# Substitutions in a minibinder against a bacterial cAMP-binding protein

Target, a bacterial cAMP-binding protein: MSESQAQHTHEHTQGDPRGDDAELAARLGESSLFTGLSEALLLRLARSGSVIDVKRNDFVFREGDSGDKVYLVLDGAIRISRTVPGMGEEALAVLRTGSAFGEMSLIDGSPRSADAKGHESSRLYVVNKQEMERLMFVDRTLAVDLLWKMVRILTNRLRQTNDKMTFLSVTGRFE

Starting binder: SESKEIKKMIKILKDKLKFLKEVEKKVTNKSAKEFVKKDSKRVERVIKKLEELLKELEEEEKQ

The predicted pose of the binder on its target:
């Protein structure tokens, strides 16, 4: 697709995410979450998912929301934060290109544990939990690799949050 | 093996849960304690899901 035609297609994208599944598949394969997937599986993900734009300070989701989607940062940055009693909003992470978030719904179906919003204007790949589960069913070795990535993300996030909570409690800043 | 990897994941999370439980006991602030309890419950749910998967994988390996 030529550059000028891509510039003019913003007004219509009927039936397909972005209209260039092969390019999206290549981008997905460069991410840490989907590296190692076959070209066929990457194309399937590209076709089953979508791409959304998020403006700076717009919410992707809020803490407590039900969640059935997993996100990957294609461009820009997403700020992950929780409201901490007595301190307001505290950043847990700023996620950039290649980083995934919203993954906990794959493991336990729990509500979102943090806010996710645009740290700057961002472009995200979005896929439903069901499609991720189908991928994990098709390739058990990849499923184990994906589960390891999710476990590591969870434990790192929890450690950061709990270190902050321990500090605040010892110093008395919560009350 | 796949089951071996799941066992490693469970061990990591059980160690994290133990740490969260110790923080929970040491924190005197009620809001901070509740905040940590929410994380502990999440880790417990994940462990339970991985244990269910492990049981299924081990049953498949016996067949």

All structures and binding effects here come from computation rather than experiment.

## N29Q and L57K

The binder's loop residue N29 rests against target F174 and E175, while L57, in its second helix, grazes target R140. Is predicted binding lower or higher after N29Q and L57K?

Lower. Q29 keeps the same partners, but K57 puts a positive charge near R140. Repulsion is a plausible cause, though the substitutions are not tested separately.

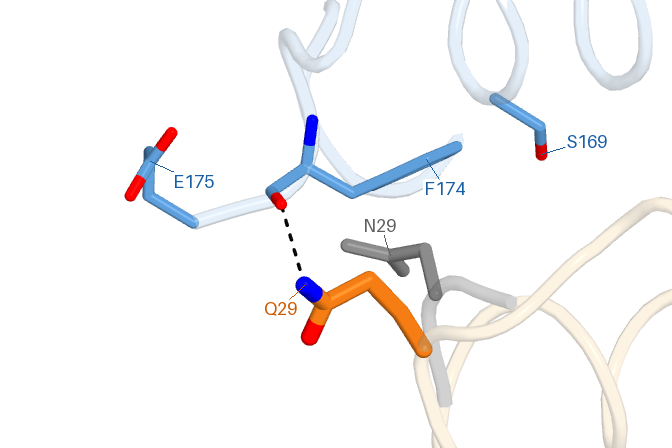
N29Q beside target S169, F174 and E175, with the old side chain gray, the new one orange and target residues blue. Throughout, dashed lines are the polar contacts of just the one model drawn; some don't hold up in repeat predictions, and the text doesn't count them.

## A32S and E60F

In the binder's second helix, A32 touches target F174 and E60 forms a salt bridge with target R140. Does predicted binding go down after A32S and E60F?

Yes, sharply. The binder shifts, S32 meets target P85, and F60 finds no lasting partner. Losing the salt bridge may help unseat the binder, whose E2 also leaves target R140 and V144.

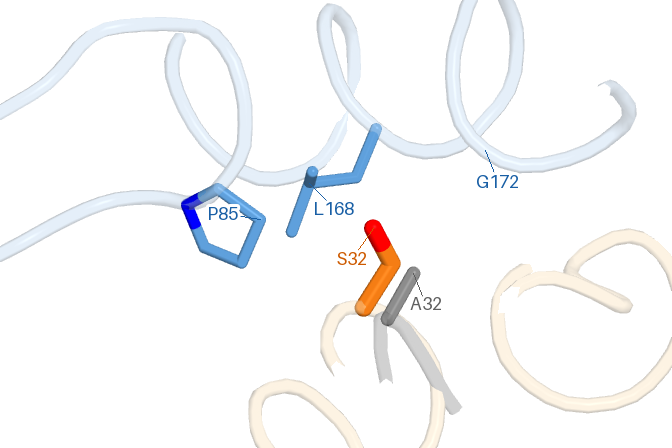
A32S near target P85, L168 and G172, with the old binder laid onto the new pose.

## M9F

M9, in the binder's first helix, nestles among target V144, L147, W148 and V151. Is the M9F candidate predicted to bind worse than the best design so far?

Yes, far worse, and it cannot be placed reliably on the target. Phenylalanine is hydrophobic too, but its rigid ring probably does not fit this space.

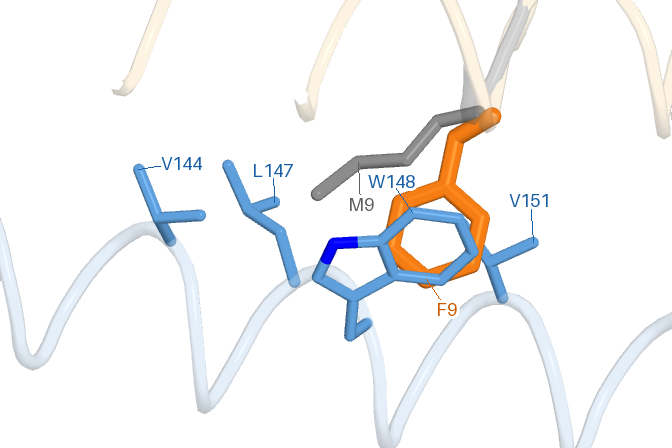
M9F laid onto the earlier design's pose, with target V144, L147, W148 and V151.

## F19Y, D39Y and L57E

Binder F19 brushes target N162, and L57 brushes target R140. D39, in the second helix, pairs with target R82 and touches L158. Do these substitutions lower or raise predicted binding?

They lower it greatly. Y19 lies against N162 and E57 gains a salt bridge to R140, but Y39, against target L158 and T161, cannot keep the charge pair with R82. That loss may outweigh the gains.

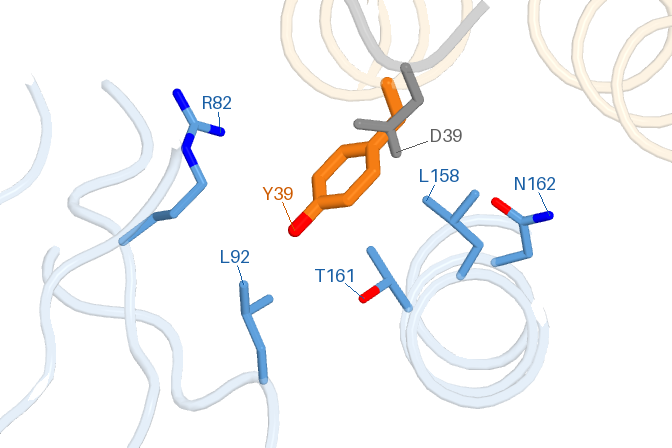
D39Y with target R82, L92, L158, T161 and N162.

## E5Q, F35T and D39L

Binder E5 touches target V144 and hydrogen-bonds to W148. F35 sits among target R82, P85, T161 and M165, and D39 pairs with R82. Does predicted binding drop with these substitutions?

Yes, steeply, and no dependable binding arrangement emerges. Removing an aromatic ring and a nearby salt bridge plausibly undermines the second helix's hold, although E5Q could contribute.

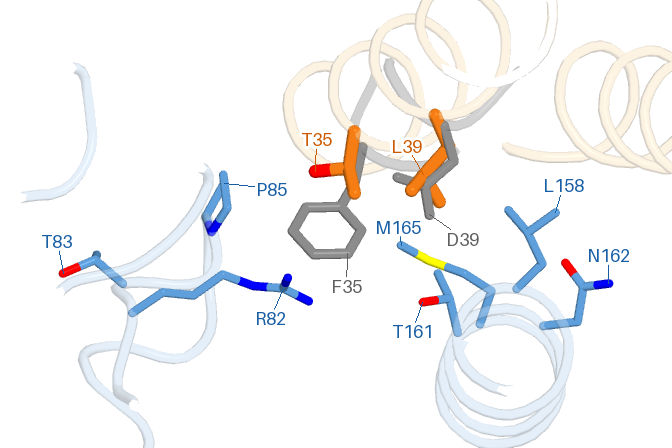
F35T and D39L with target R82, T83, P85, L158, T161, N162 and M165.

## L13Y, K30M and E60Q

Binder L13, in the first helix, meets target V151. K30 has no regular partner, and E60 pairs with target R140. Is this candidate predicted to bind worse than the best design so far?

Yes, much worse, with its placement left uncertain. Tyrosine may crowd the surface at V151, and neutral glutamine cannot form a salt bridge.

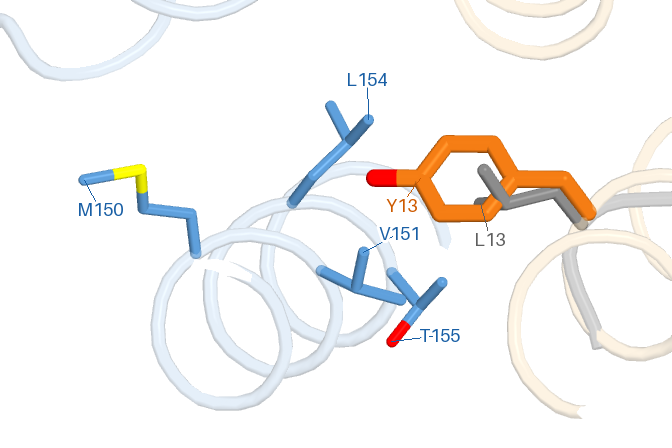
L13Y laid onto the earlier design's pose, with target M150, V151, L154 and T155.

## L13H

Here only the binder's L13, against target V151, changes. Is predicted binding lower or higher after L13H?

Far lower, again without a trustworthy placement. This substitution suffices by itself, suggesting that the nonpolar surface suits leucine better than a ring bearing polar atoms.

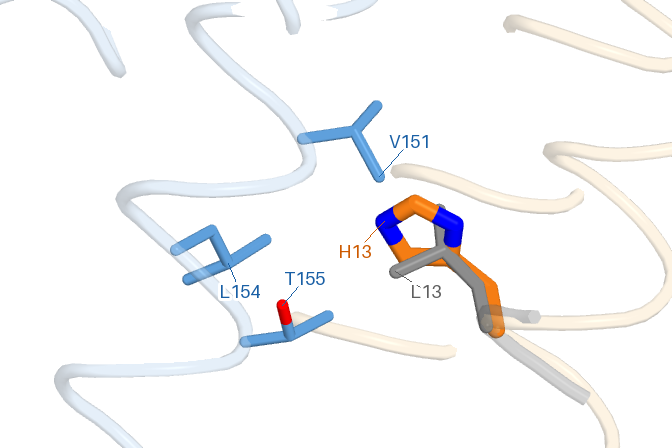
L13H laid onto the earlier design's pose, with target V151, L154 and T155.

## L53F

L53, in the binder's second helix, only just reaches target L147. Does predicted binding go down after L53F?

No, it goes up, and this candidate becomes the best design so far. F53 lies against target R140, A143 and L147, probably filling space that leucine left open. Binder E56 also gains a salt bridge to R140, while R45 loses its bridge to target D108.

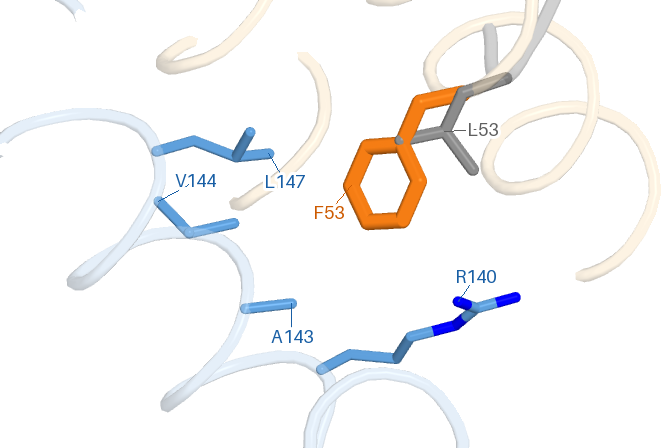
L53F with target R140, A143, V144 and L147.

## F19D and R42Q

Binder F19 now rests on target N162. R42, in the second helix, pairs with target D108 and hydrogen-bonds to S110 and the P111 backbone. Is this candidate predicted to bind worse than the best design so far?

No, better, and both substitutions are carried forward. D19 makes no lasting contact, while Q42 hydrogen-bonds to target D108 and R157. A neutral amide may suit a site holding both charges, but its share of the gain is unknown.

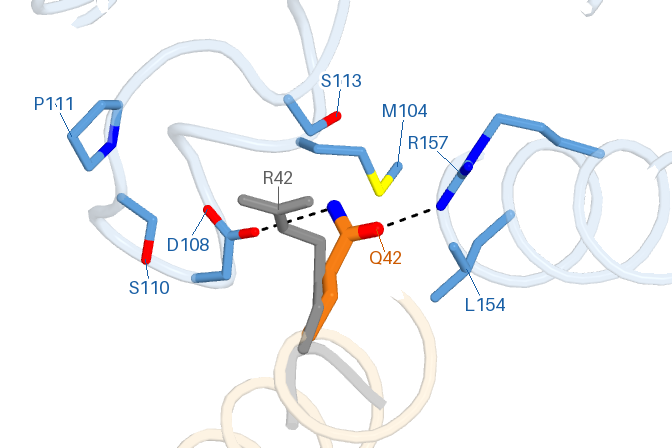
R42Q with target M104, D108, S110, P111, S113, L154 and R157.

## K38W and D39L

Binder K38 pairs with target E63. D39 now forms salt bridges with target R82 and R157, hydrogen-bonds to T161 and touches L158. Is predicted binding lower or higher after K38W and D39L?

Lower. W38 settles against target R82, L92 and S113, hydrogen-bonding to the S113 backbone, and L39 touches L158 and T161. The added packing apparently fails to repay the lost charge pairs.

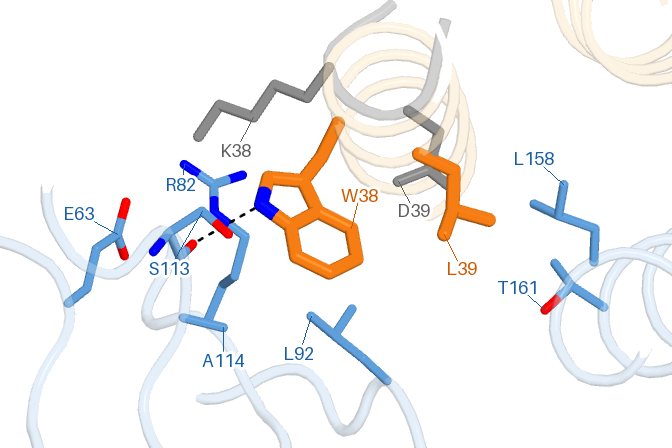
D39L and K38W with target E63, R82, L92, S113, A114, L158 and T161.

## V36L, D39T and R45A

Along the binder's second helix, V36 touches target M165, D39 pairs with R82 and R157, and R45 hydrogen-bonds to S110. Does predicted binding fall with these substitutions?

Yes, it falls. L36 still meets M165, but T39 and A45 merely skim target L158 and D108, respectively. The missing polar links are the likely cost.

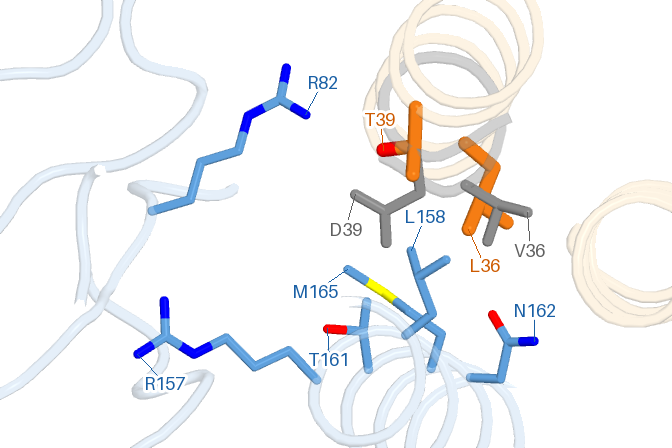
D39T and V36L with target R82, R157, L158, T161, N162 and M165.

## D39S and F53N

Binder D39 engages target R82 and R157, while F53 lies against target R140 and L147. Is this candidate predicted to bind worse than the best design so far?

Yes, worse. S39 hardly reaches target L158, and N53 has no steady partner. Giving up either the negative charge or the ring's packing could account for the decline.

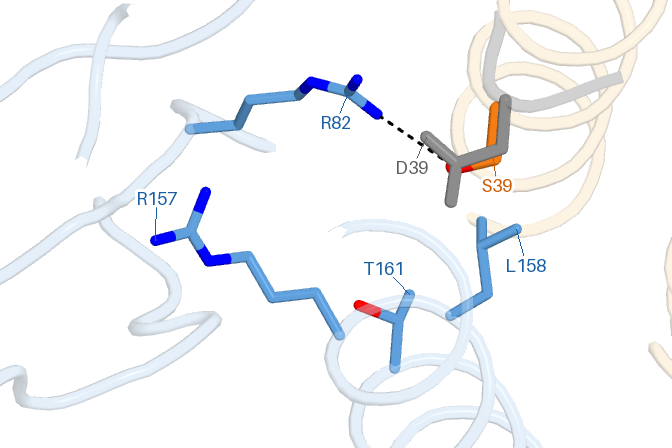
D39S with target R82, R157, L158 and T161.

## M9I, K16D and E34A

In the binder's first helix, M9 contacts target V144, L147, W148 and V151, and K16 touches T155 and L158. Binder E34 has no regular partner. Do these substitutions lower or raise predicted binding?

They raise it, and all three join the best design so far. I9 retains L147, W148 and V151, D16 adds a hydrogen bond to T155, and A34 stays clear of the target. The new bond, or removing a positive charge near target R159, may help, but no substitution can be credited alone.

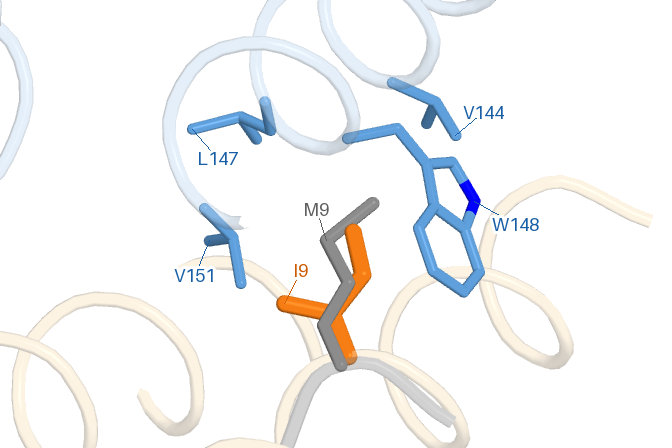
M9I with target V144, L147, W148 and V151.

## E2L

E2, at the start of the binder's first helix, touches target R140, T141 and V144 and hydrogen-bonds to T141. Does predicted binding go down after E2L?

No, it stays about level, and E2 is kept. L2 touches the same residues, so nonpolar contact perhaps makes up for the missing hydrogen bond.

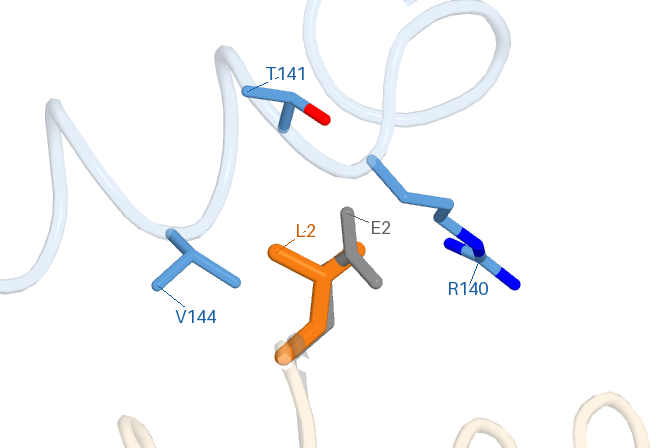
E2L with target R140, T141 and V144.

## F53K

The binder's F53 rests against target R140 and L147. Is the F53K candidate predicted to bind worse than the best design so far?

Yes, worse. K53 makes no persistent contact. With no other substitution present, this supports a role for the ring's packing, and a positive charge is probably unwelcome near R140.

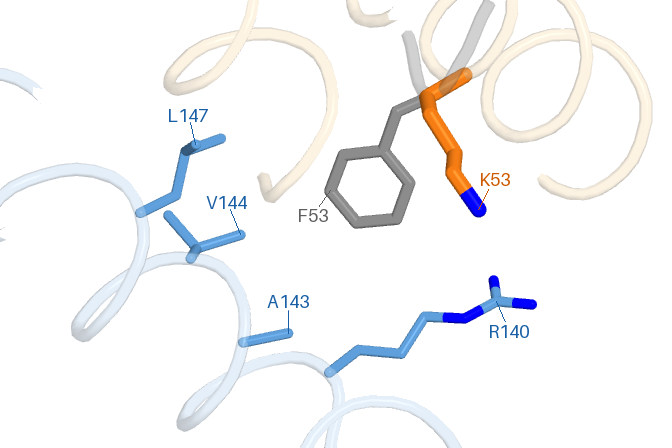
F53K with target R140, A143, V144 and L147.

## D16H, V36W and K49L

Binder D16 hydrogen-bonds to target T155 and touches L158, V36 meets target M165, and K49 meets target I107. Is predicted binding lower or higher after these substitutions?

Much lower. H16 keeps only L158, although W36 adds target N162 and L49 adds D108. Binder V23 and V27 lose touch with target N162 and S169, so tryptophan's bulk may disturb that region. The lost hydrogen bond could also matter.

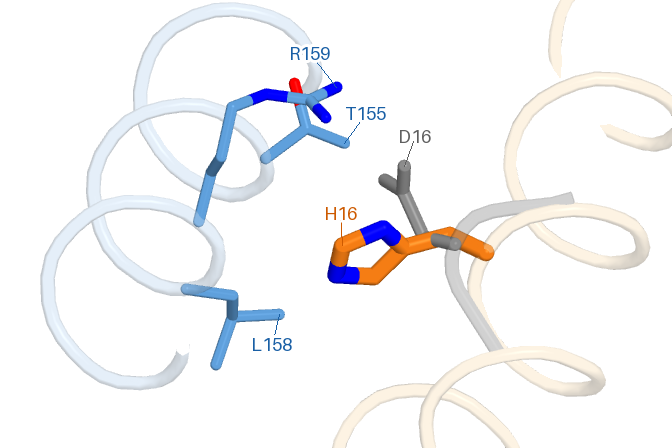
D16H with target T155, L158 and R159.

## L50V

L50, in the binder's second helix, leans on target L147. Does predicted binding drop after L50V?

No, it is essentially unchanged, and L50 stays. The shorter V50 leaves L147 and only grazes target I107, suggesting that leucine's contact contributes little.

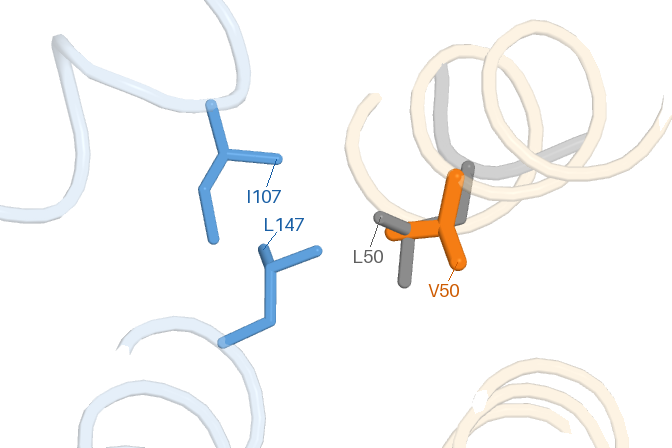
L50V with target I107 and L147.

## I9H, L57K and E60N

Binder I9 sits against target L147, W148 and V151, while L57 touches target R140 and E60 pairs with it. Is this candidate predicted to bind worse than the best design so far?

Yes, far worse, and its position on the target is unresolved. Histidine brings a polar ring to a hydrophobic patch, while the other substitutions add a positive charge and remove a negative one near R140. Any of these could contribute.

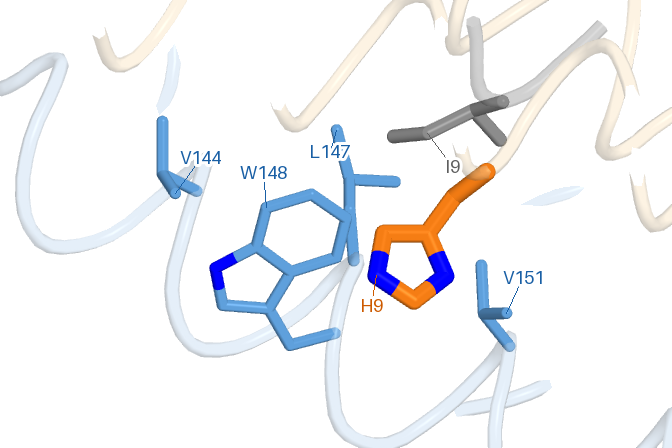
I9H with target V144, L147, W148 and V151.

## The resulting design

The best design overall carries M9I, K16D, F19D, E34A, R42Q and L53F. It is predicted to bind far better than the starting binder, with a confidently modelled interface.

Final binder: SESKEIKKIIKILKDDLKDLKEVEKKVTNKSAKAFVKKDSKQVERVIKKLEEFLKELEEEEKQ

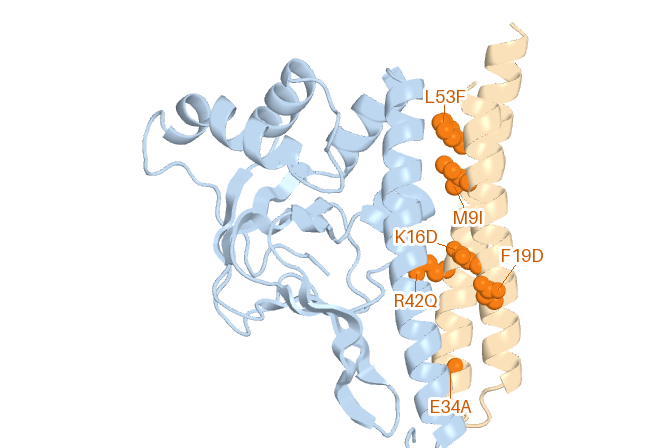
The final complex, with the target pale blue, the binder pale orange and side chains that differ from the start as orange spheres.

## What this target wants from a binder

Against target L147, W148 and V151, the predictions favor aliphatic side chains: isoleucine or methionine at binder position 9 and leucine at 13. Every ring tried at either position accompanies a large predicted loss. Binder position 53, beside target R140 and L147, differs in favoring phenylalanine over leucine or lysine.

Near the target's arginines, the predictions favor acidic partners, with binder D39 facing R82 and E56 and E60 facing R140. Every candidate that replaces D39 or E60, or puts lysine at 57, fares worse, though always with other substitutions present.

The favored design also has binder D16 hydrogen-bonding to target T155, Q42 to target R157, and F35 set among target R82, V84, T161 and M165, none of them tested alone. Binder positions 2 and 50 tolerate the substitutions tried. Overall, the predictions argue against rings at 9 and 13, added positive charge near target R140, and trading away the salt bridge to R82 for more packing.